User: The target is a YCII-related domain-containing protein from Alphaproteobacteria: MALLVSVTRVSHIPVGPELEEFHAAHKELFGDAAGKLIFLRDPNDANQAAVVGEVHDLEKMRAISRTPEGDAMMRKFGFVEQLSYFLEDD

The starting binder is a nanobody: EVQLVESGGGLVQPGGSLRLSCAASGFTLSDVYAIHWVRRAPGKGEELVARILIEVGYTYYADSVKGRFTISADISKNTAYLQMNSLRVEDTAVYYCARTKYFSPFRQGIDDFDHWGQGTLVTVSS

A model of the two together, with the target as the first chain:
Amino acid sequence: MALLVSVTRVSHIPVGPELEEFHAAHKELFGDAAGKLIFLRDPNDANQAAVVGEVHDLEKMRAISRTPEGDAMMRKFGFVEQLSYFLEDD
Amino acid sequence: EVQLVESGGGLVQPGGSLRLSCAASGFTLSDVYAIHWVRRAPGKGEELVARILIEVGYTYYADSVKGRFTISADISKNTAYLQMNSLRVEDTAVYYCARTKYFSPFRQGIDDFDHWGQGTLVTVSS
């Protein structure tokens, strides 16, 4: 179990009902491989966000994200371009 | 079958221009996340030169080519291009186009490209 932080260019950040929809879709897609994600806003750039969450199975998350279903989910909820990501060391 | 075929390489003098083409077949460019241009100079590793995100049109350029090279895509011709201006001897390399089919928040650079062309040689020499 490790913490992940991803800095991402976004078209928007889901809020309210859309955020609840994102959490449901993320759980359905990644299951126990990933924990719930928290979105952090860049107060100086509305098209940049950080996403924070626990990684339980990185290899499974990577594989799922590289499917048509993973791609479609991420694009639907505003993800455009990963700028960087960081994974906690043990 | 998915293919990417580069063309337009050749011999050019310093200060000259070339336009490389990357013709796609077996898939439609409108369906992919990104097209990349990568170069490999003799005795050197691979360098990501440029990338275009097809849907949104965002581009990236290596610092070594910024302001001189322009990546573009023509969906109607299913072809991506690299316009190379003000060429220098150090731009001499084999140029490859590559694609990334899907967005993934866990990219690991060039190793995540899922298809590569065969390359086209660009030689910049007096």

Where do they meet?

Expert: All structures and binding effects here are computed predictions, not experimental findings. Numbering runs sequentially along each chain, without an antibody scheme.

The binder's CDR3 loop lies against a helical stretch of the target, from Met61 to Arg75, and reaches the neighbouring strands. That surface mixes nonpolar residues, such as Met74 and Phe79, with positively charged Arg62 and Arg66. CDR1 and CDR2 gather around the target's Arg75, Val80 and Glu81.

User: How does binding shift, if at all, on mutating the binder's tyrosine 33 to tryptophan?

Expert: It is predicted to shift sharply upward. This CDR1 residue still rests against target Arg75 and hydrogen bonds to the Val80 backbone, but now also reaches Glu81. The larger ring probably covers more of the strand while retaining a hydrogen bond donor. This variant becomes the parent, the design on which the next step builds.

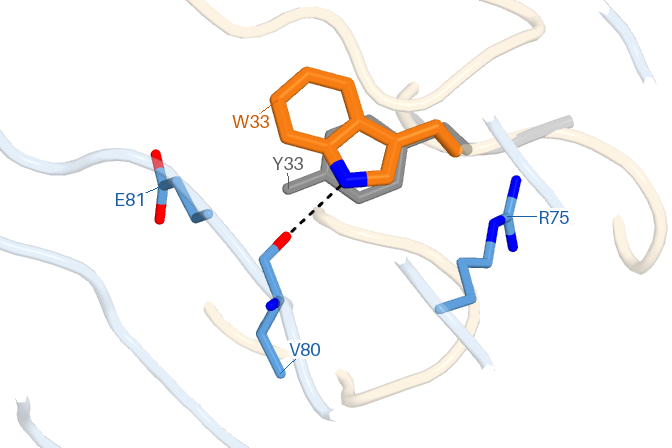
Tyrosine 33 (gray) to tryptophan (orange), with target Arg75, Val80 and Glu81 in blue. Each close-up shows one of several predicted models, with close polar atoms joined by dashes; the discussion ignores those that don't recur across predictions.

User: Could proline 105 to tryptophan weaken the interaction?

Expert: Unlikely; it is predicted to strengthen it. Proline at this CDR3 position touches target Ser65 and has a backbone hydrogen bond with Arg66. Tryptophan makes its backbone bond with Ser65 instead and reaches Phe30, Met61, Met74, Phe79 and Gln82, apparently filling a largely hydrophobic pocket. The mutation is carried forward.

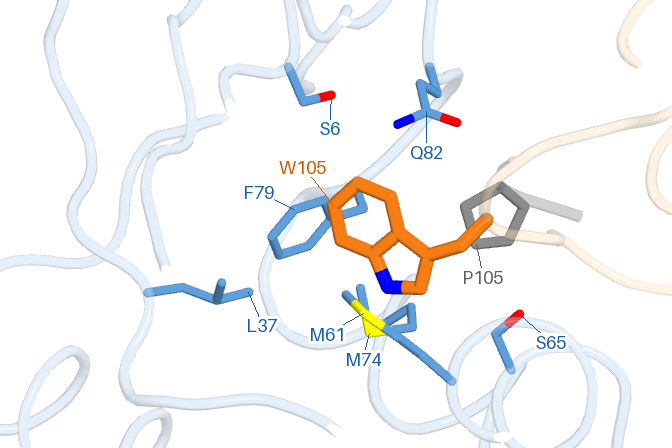
Proline 105 to tryptophan, with target residues including Met61, Ser65, Met74, Phe79 and Gln82.

User: True or false: tyrosine 58 to serine strengthens binding.

Expert: False; predicted binding is essentially unchanged. The CDR2 tyrosine leans on target Arg9 and Val80, whereas serine makes no lasting contact. Losing the ring costs so little that those contacts seem dispensable. The parent keeps tyrosine.

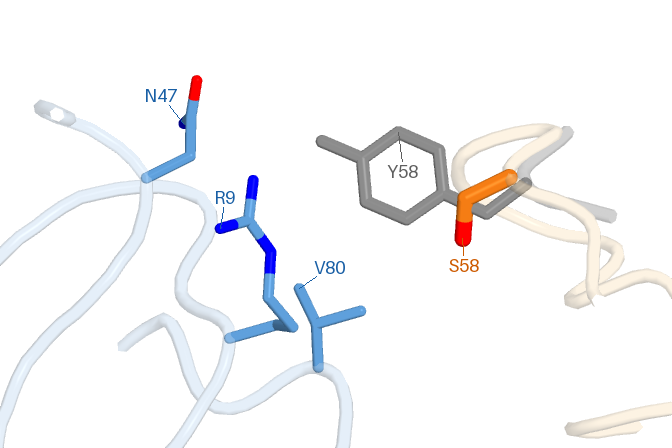
Tyrosine 58 to serine, with target Arg9, Asn47 and Val80.

User: With leucine 53 to tyrosine, does the binder hold on as well as before?

Expert: Yes, about as well, by prediction. Leucine in CDR2 touches target Glu81; tyrosine adds a hydrogen bond to it and contact with Val80. Elsewhere, contacts are both gained and lost, including the loss of binder Lys101's backbone bond to target Arg75, so the changes may cancel. The parent stands.

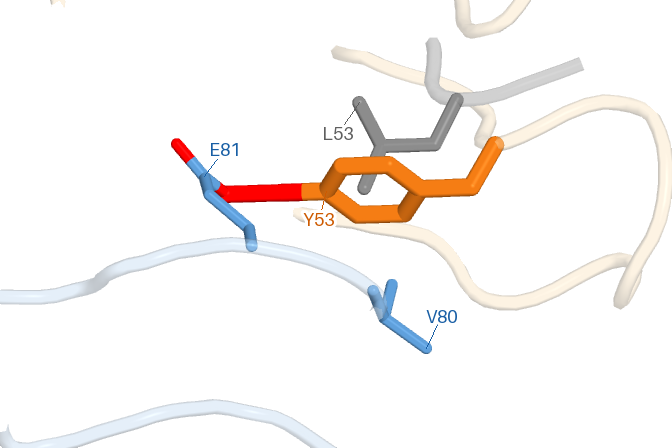
Leucine 53 to tyrosine, with target Val80 and Glu81.

User: How does binding shift with tyrosine 102 to asparagine?

Expert: It is predicted to fall steeply. The CDR3 tyrosine lies across target Arg66, Thr67, Pro68 and Asp71. With asparagine, the binder cannot be placed reliably, so its new contacts are unknown. A small amide plausibly cannot replace the ring's broad surface. Tyrosine stays.

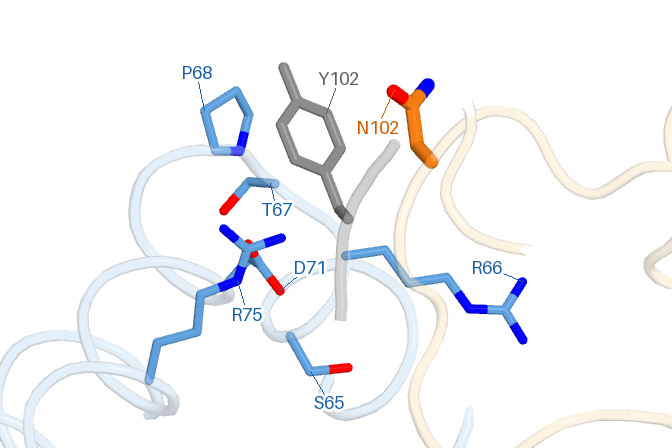
Tyrosine 102 to asparagine, with target residues including Arg66, Thr67, Pro68 and Asp71.

User: Could arginine 51 to glycine weaken the interaction?

Expert: Yes, it is expected to weaken it greatly. The CDR2 arginine forms a salt bridge with target Glu81, and glycine offers nothing in its place. Binder Trp33 also loses its Glu81 contact and its hydrogen bond to the target's Val80 backbone. Arginine may therefore both pair with the charge and help seat CDR1. The parent retains it.

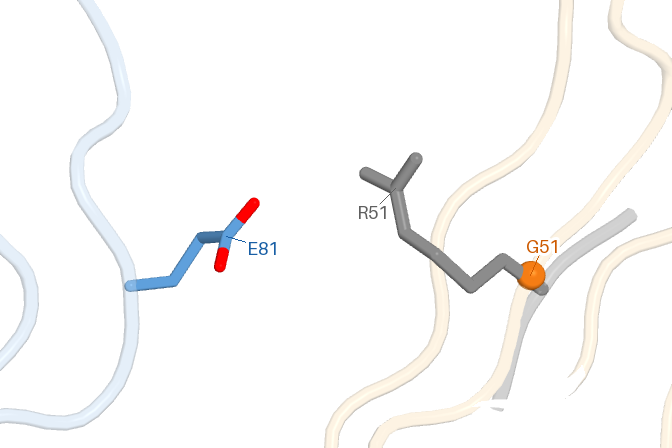
Arginine 51 to glycine, with target Glu81.

User: True or false: threonine 100 to aspartate strengthens binding.

Expert: True, modelled binding improves. The CDR3 threonine has no steady contact, and aspartate only grazes target Arg66, so direct contact explains little. A negative charge near that arginine may be favorable. Binder Asp31 also gains a backbone hydrogen bond to target Arg75, and binder Phe106 settles against target Gln82. This step gives the new parent.

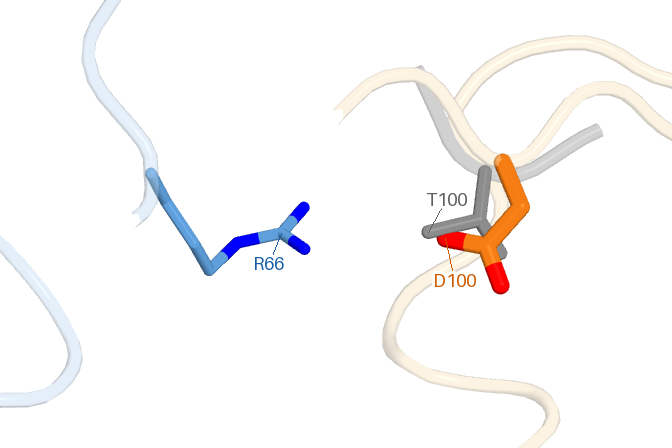
Threonine 100 to aspartate, with target Arg66.

User: Does the tyrosine 102 to isoleucine variant hold on as well as the parent?

Expert: No, its predicted hold is far weaker. Tyrosine's contacts with target Arg66, Thr67, Pro68 and Asp71 give way to an uncertain binding arrangement. Since polar asparagine and nonpolar isoleucine both fare badly, the position seems to need something tyrosine supplies, perhaps its reach and flat ring. The mutation is dropped.

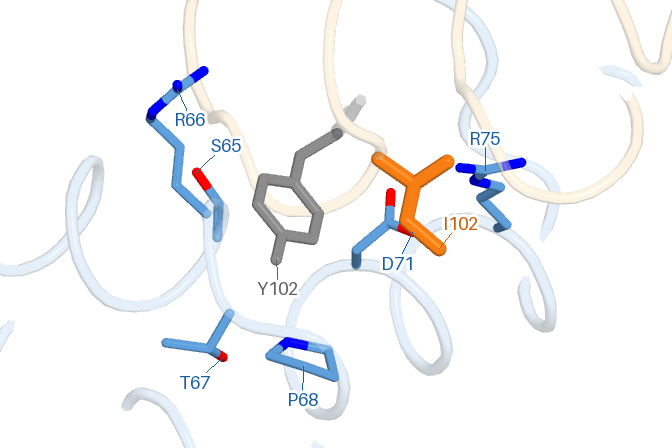
Tyrosine 102 to isoleucine, overlaid on the parent's pose, with target residues including Arg66, Thr67, Pro68 and Asp71.

User: Which way, if any, does valine 32 to tyrosine move binding?

Expert: Downward, in the prediction. Either side chain at this CDR1 position only brushes target Arg75. Elsewhere, binder Tyr60 loses its hydrogen bond to target Glu81 and binder Phe106 its packing against target Gln82, while binder Asp100 gains a salt bridge to target Arg66. These mixed changes leave the cause unclear. Valine stays.

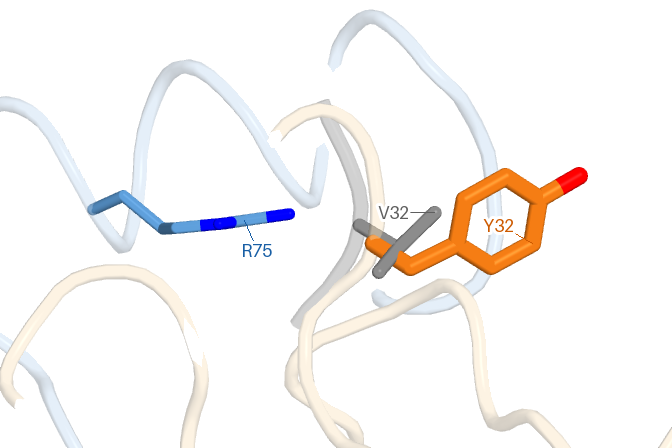
Valine 32 to tyrosine, with target Arg75.

User: Could phenylalanine 103 to asparagine weaken the interaction?

Expert: Yes, weaker binding is predicted. The CDR3 phenylalanine nestles against target Met74, Phe79, Val80 and Glu81. Asparagine keeps the Phe79 contact and a backbone hydrogen bond with Asp71, and adds a bond to Val80's backbone, but loses the other packing. The new polar bond apparently cannot repay the lost nonpolar surface, and the parent is unchanged.

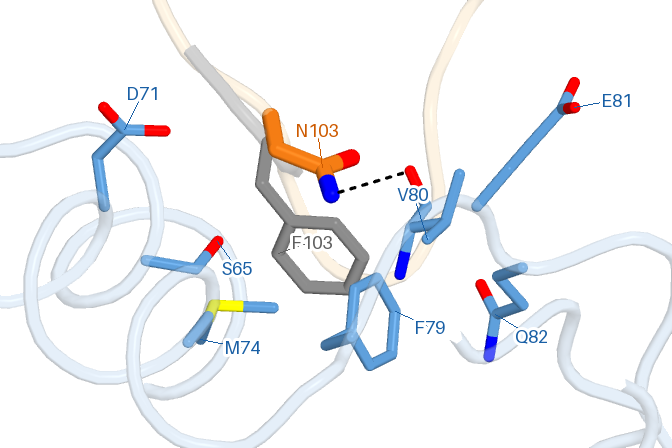
Phenylalanine 103 to asparagine, with target residues including Asp71, Met74, Phe79, Val80 and Glu81.

User: True or false: serine 104 to tyrosine strengthens binding.

Expert: False; computed binding gets much weaker. Serine sits against target Arg66 and hydrogen bonds to it. Tyrosine touches Arg62, Ser65 and Arg66 but lacks that bond. Touching more residues need not mean fitting better: this spot in CDR3 probably suits a small polar group. Serine is retained.

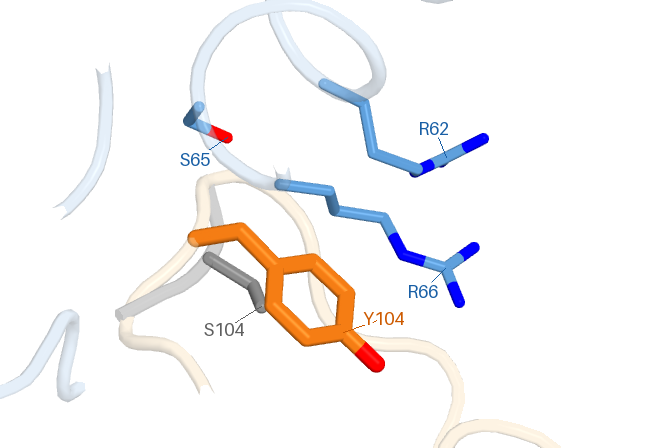
Serine 104 to tyrosine, with target Arg62, Ser65 and Arg66.

User: Does the binder hold on as well after lysine 101 to glutamine?

Expert: Yes, it is expected to hold just about as well. Both residues hydrogen bond to target Arg75 through the CDR3 backbone, which likely explains why swapping the side chain matters little. The parent keeps lysine.

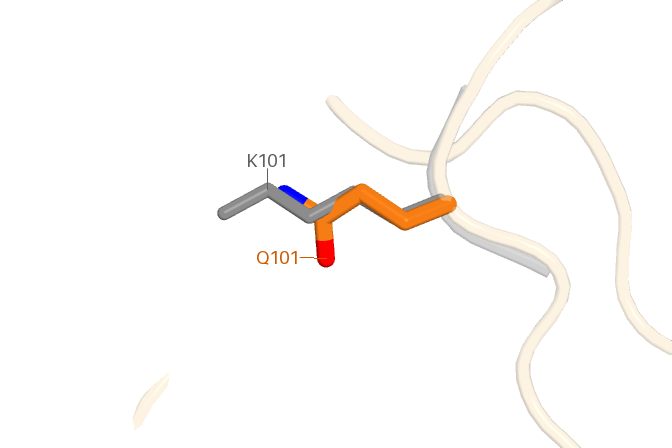
Lysine 101 to glutamine, with no target residue near enough to be drawn.

User: How does binding shift with glutamine 108 to leucine?

Expert: It shows no real shift in the prediction. Both side chains rest against target Arg62, suggesting that this CDR3 contact does not depend on the amide. Binder Asp100 gains a salt bridge to target Arg66 without evident benefit. The parent stands.

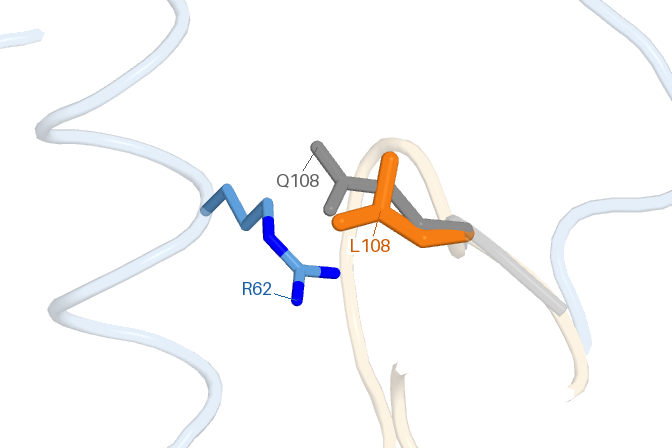
Glutamine 108 to leucine, with target Arg62.

User: Could phenylalanine 106 to valine weaken the interaction?

Expert: Yes, it is predicted to. The CDR3 phenylalanine packs among target Leu4, Leu58, Met61, Arg62, Gln82 and Tyr85. Valine preserves the backbone hydrogen bonds with Arg62 and Gln82 but loses the packing against Leu4, Met61 and Gln82. Although hydrophobic, it seems too short to fill the space. Phenylalanine stays.

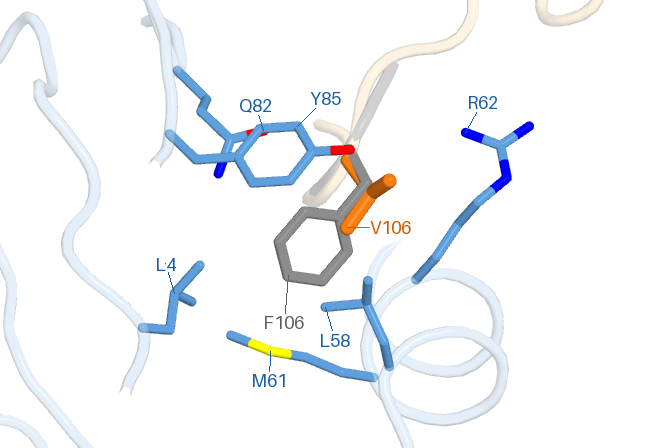
Phenylalanine 106 to valine, with target Leu4, Leu58, Met61, Arg62, Gln82 and Tyr85.

User: True or false: tryptophan 105 to glutamine strengthens binding.

Expert: False; predicted binding gets weaker. Glutamine retains the backbone bond with target Ser65 and contact with Met74, but no longer packs against Phe30, Met61, Ser65, Phe79 or Gln82. Like proline, it probably leaves much of the pocket unfilled. The parent keeps tryptophan.

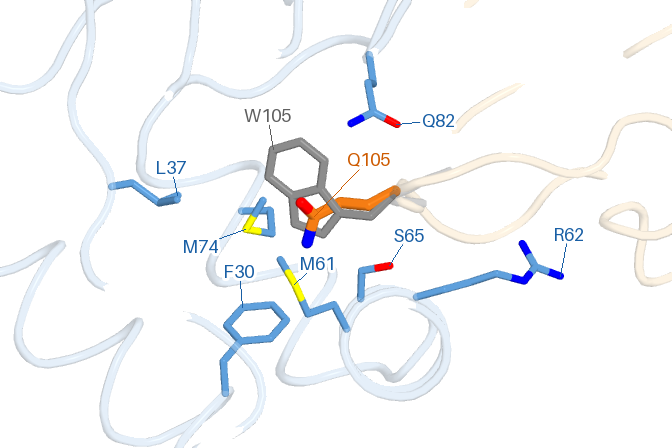
Tryptophan 105 to glutamine, with target residues including Phe30, Met61, Ser65, Met74 and Gln82.

User: Does the tyrosine 58 to leucine variant hold on as well as before?

Expert: Yes, its modelled hold is about the same. In the current parent, tyrosine touches target Arg9, and leucine does likewise. Together with the serine step, this suggests a position tolerant of different sizes and polarities. The mutation is not carried forward.

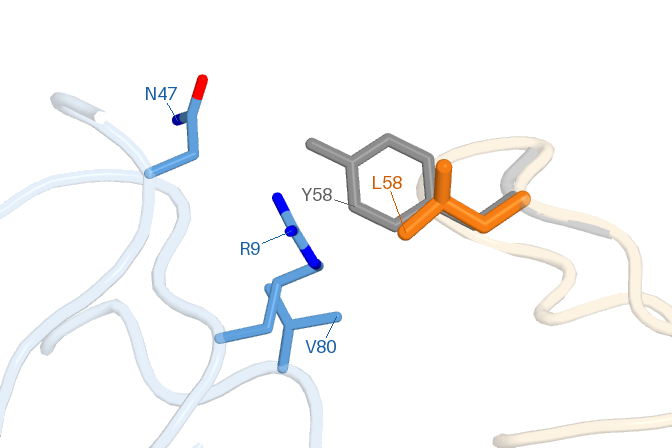
Tyrosine 58 to leucine, with target Arg9, Asn47 and Val80.

User: How does binding shift, if at all, with glutamine 108 to tyrosine?

Expert: It is predicted to stay about level. Tyrosine keeps the contact with target Arg62 and adds a hydrogen bond to Glu59, while binder Asp100 gains a salt bridge to target Arg66. These polar bonds may do little more than replace bonds to water. Glutamine, leucine and tyrosine serve similarly here, and the parent is unchanged.

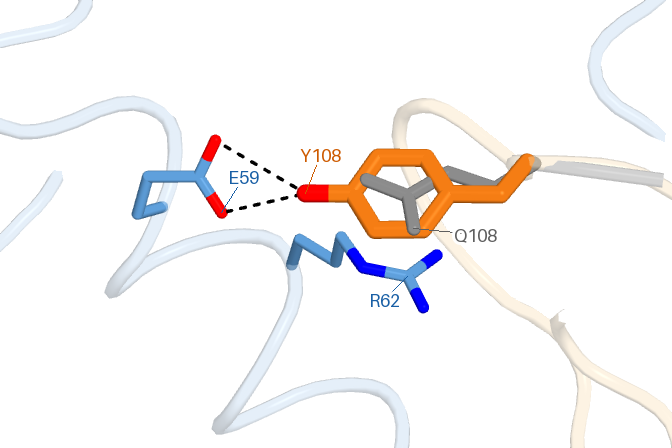
Glutamine 108 to tyrosine, with target Glu59 and Arg62.

User: Which design comes out best overall?

Expert: The one combining tyrosine 33 to tryptophan, proline 105 to tryptophan and threonine 100 to aspartate. It is predicted to bind far better than the starting nanobody, with a confidently modelled interface.

Its sequence is: EVQLVESGGGLVQPGGSLRLSCAASGFTLSDVWAIHWVRRAPGKGEELVARILIEVGYTYYADSVKGRFTISADISKNTAYLQMNSLRVEDTAVYYCARDKYFSWFRQGIDDFDHWGQGTLVTVSS

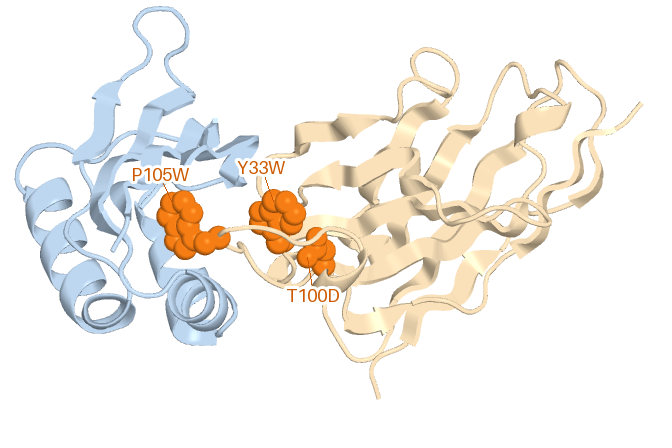
The whole final complex, with the target pale blue, the binder pale orange and the side chains that differ from the start as orange spheres.

User: What does this target want from a binder?

Expert: The predictions favor an aromatic CDR3. The binder's Tyr102 covers the target around Pro68, its Phe103 and Trp105 meet the hydrophobic patch around target Met74 and Phe79, and its Phe106 reaches target Leu4 and Met61. Between these rings, small, hydrogen-bonding Ser104 is preferred, and an acidic residue at binder position 100 seems to complement target Arg66.

Along the target's Val80 and Glu81, the predictions favor a large ring that can donate a hydrogen bond, the binder's Trp33, together with a salt bridge from its Arg51. Binder positions 53, 58, 101 and 108 accept the substitutions tried without a predicted gain, even where a hydrogen bond is added.

The predictions argue against shrinking the binder's aromatic side chains at 102, 103, 105 and 106, removing Arg51, or putting a bulky tyrosine at position 104 or 32.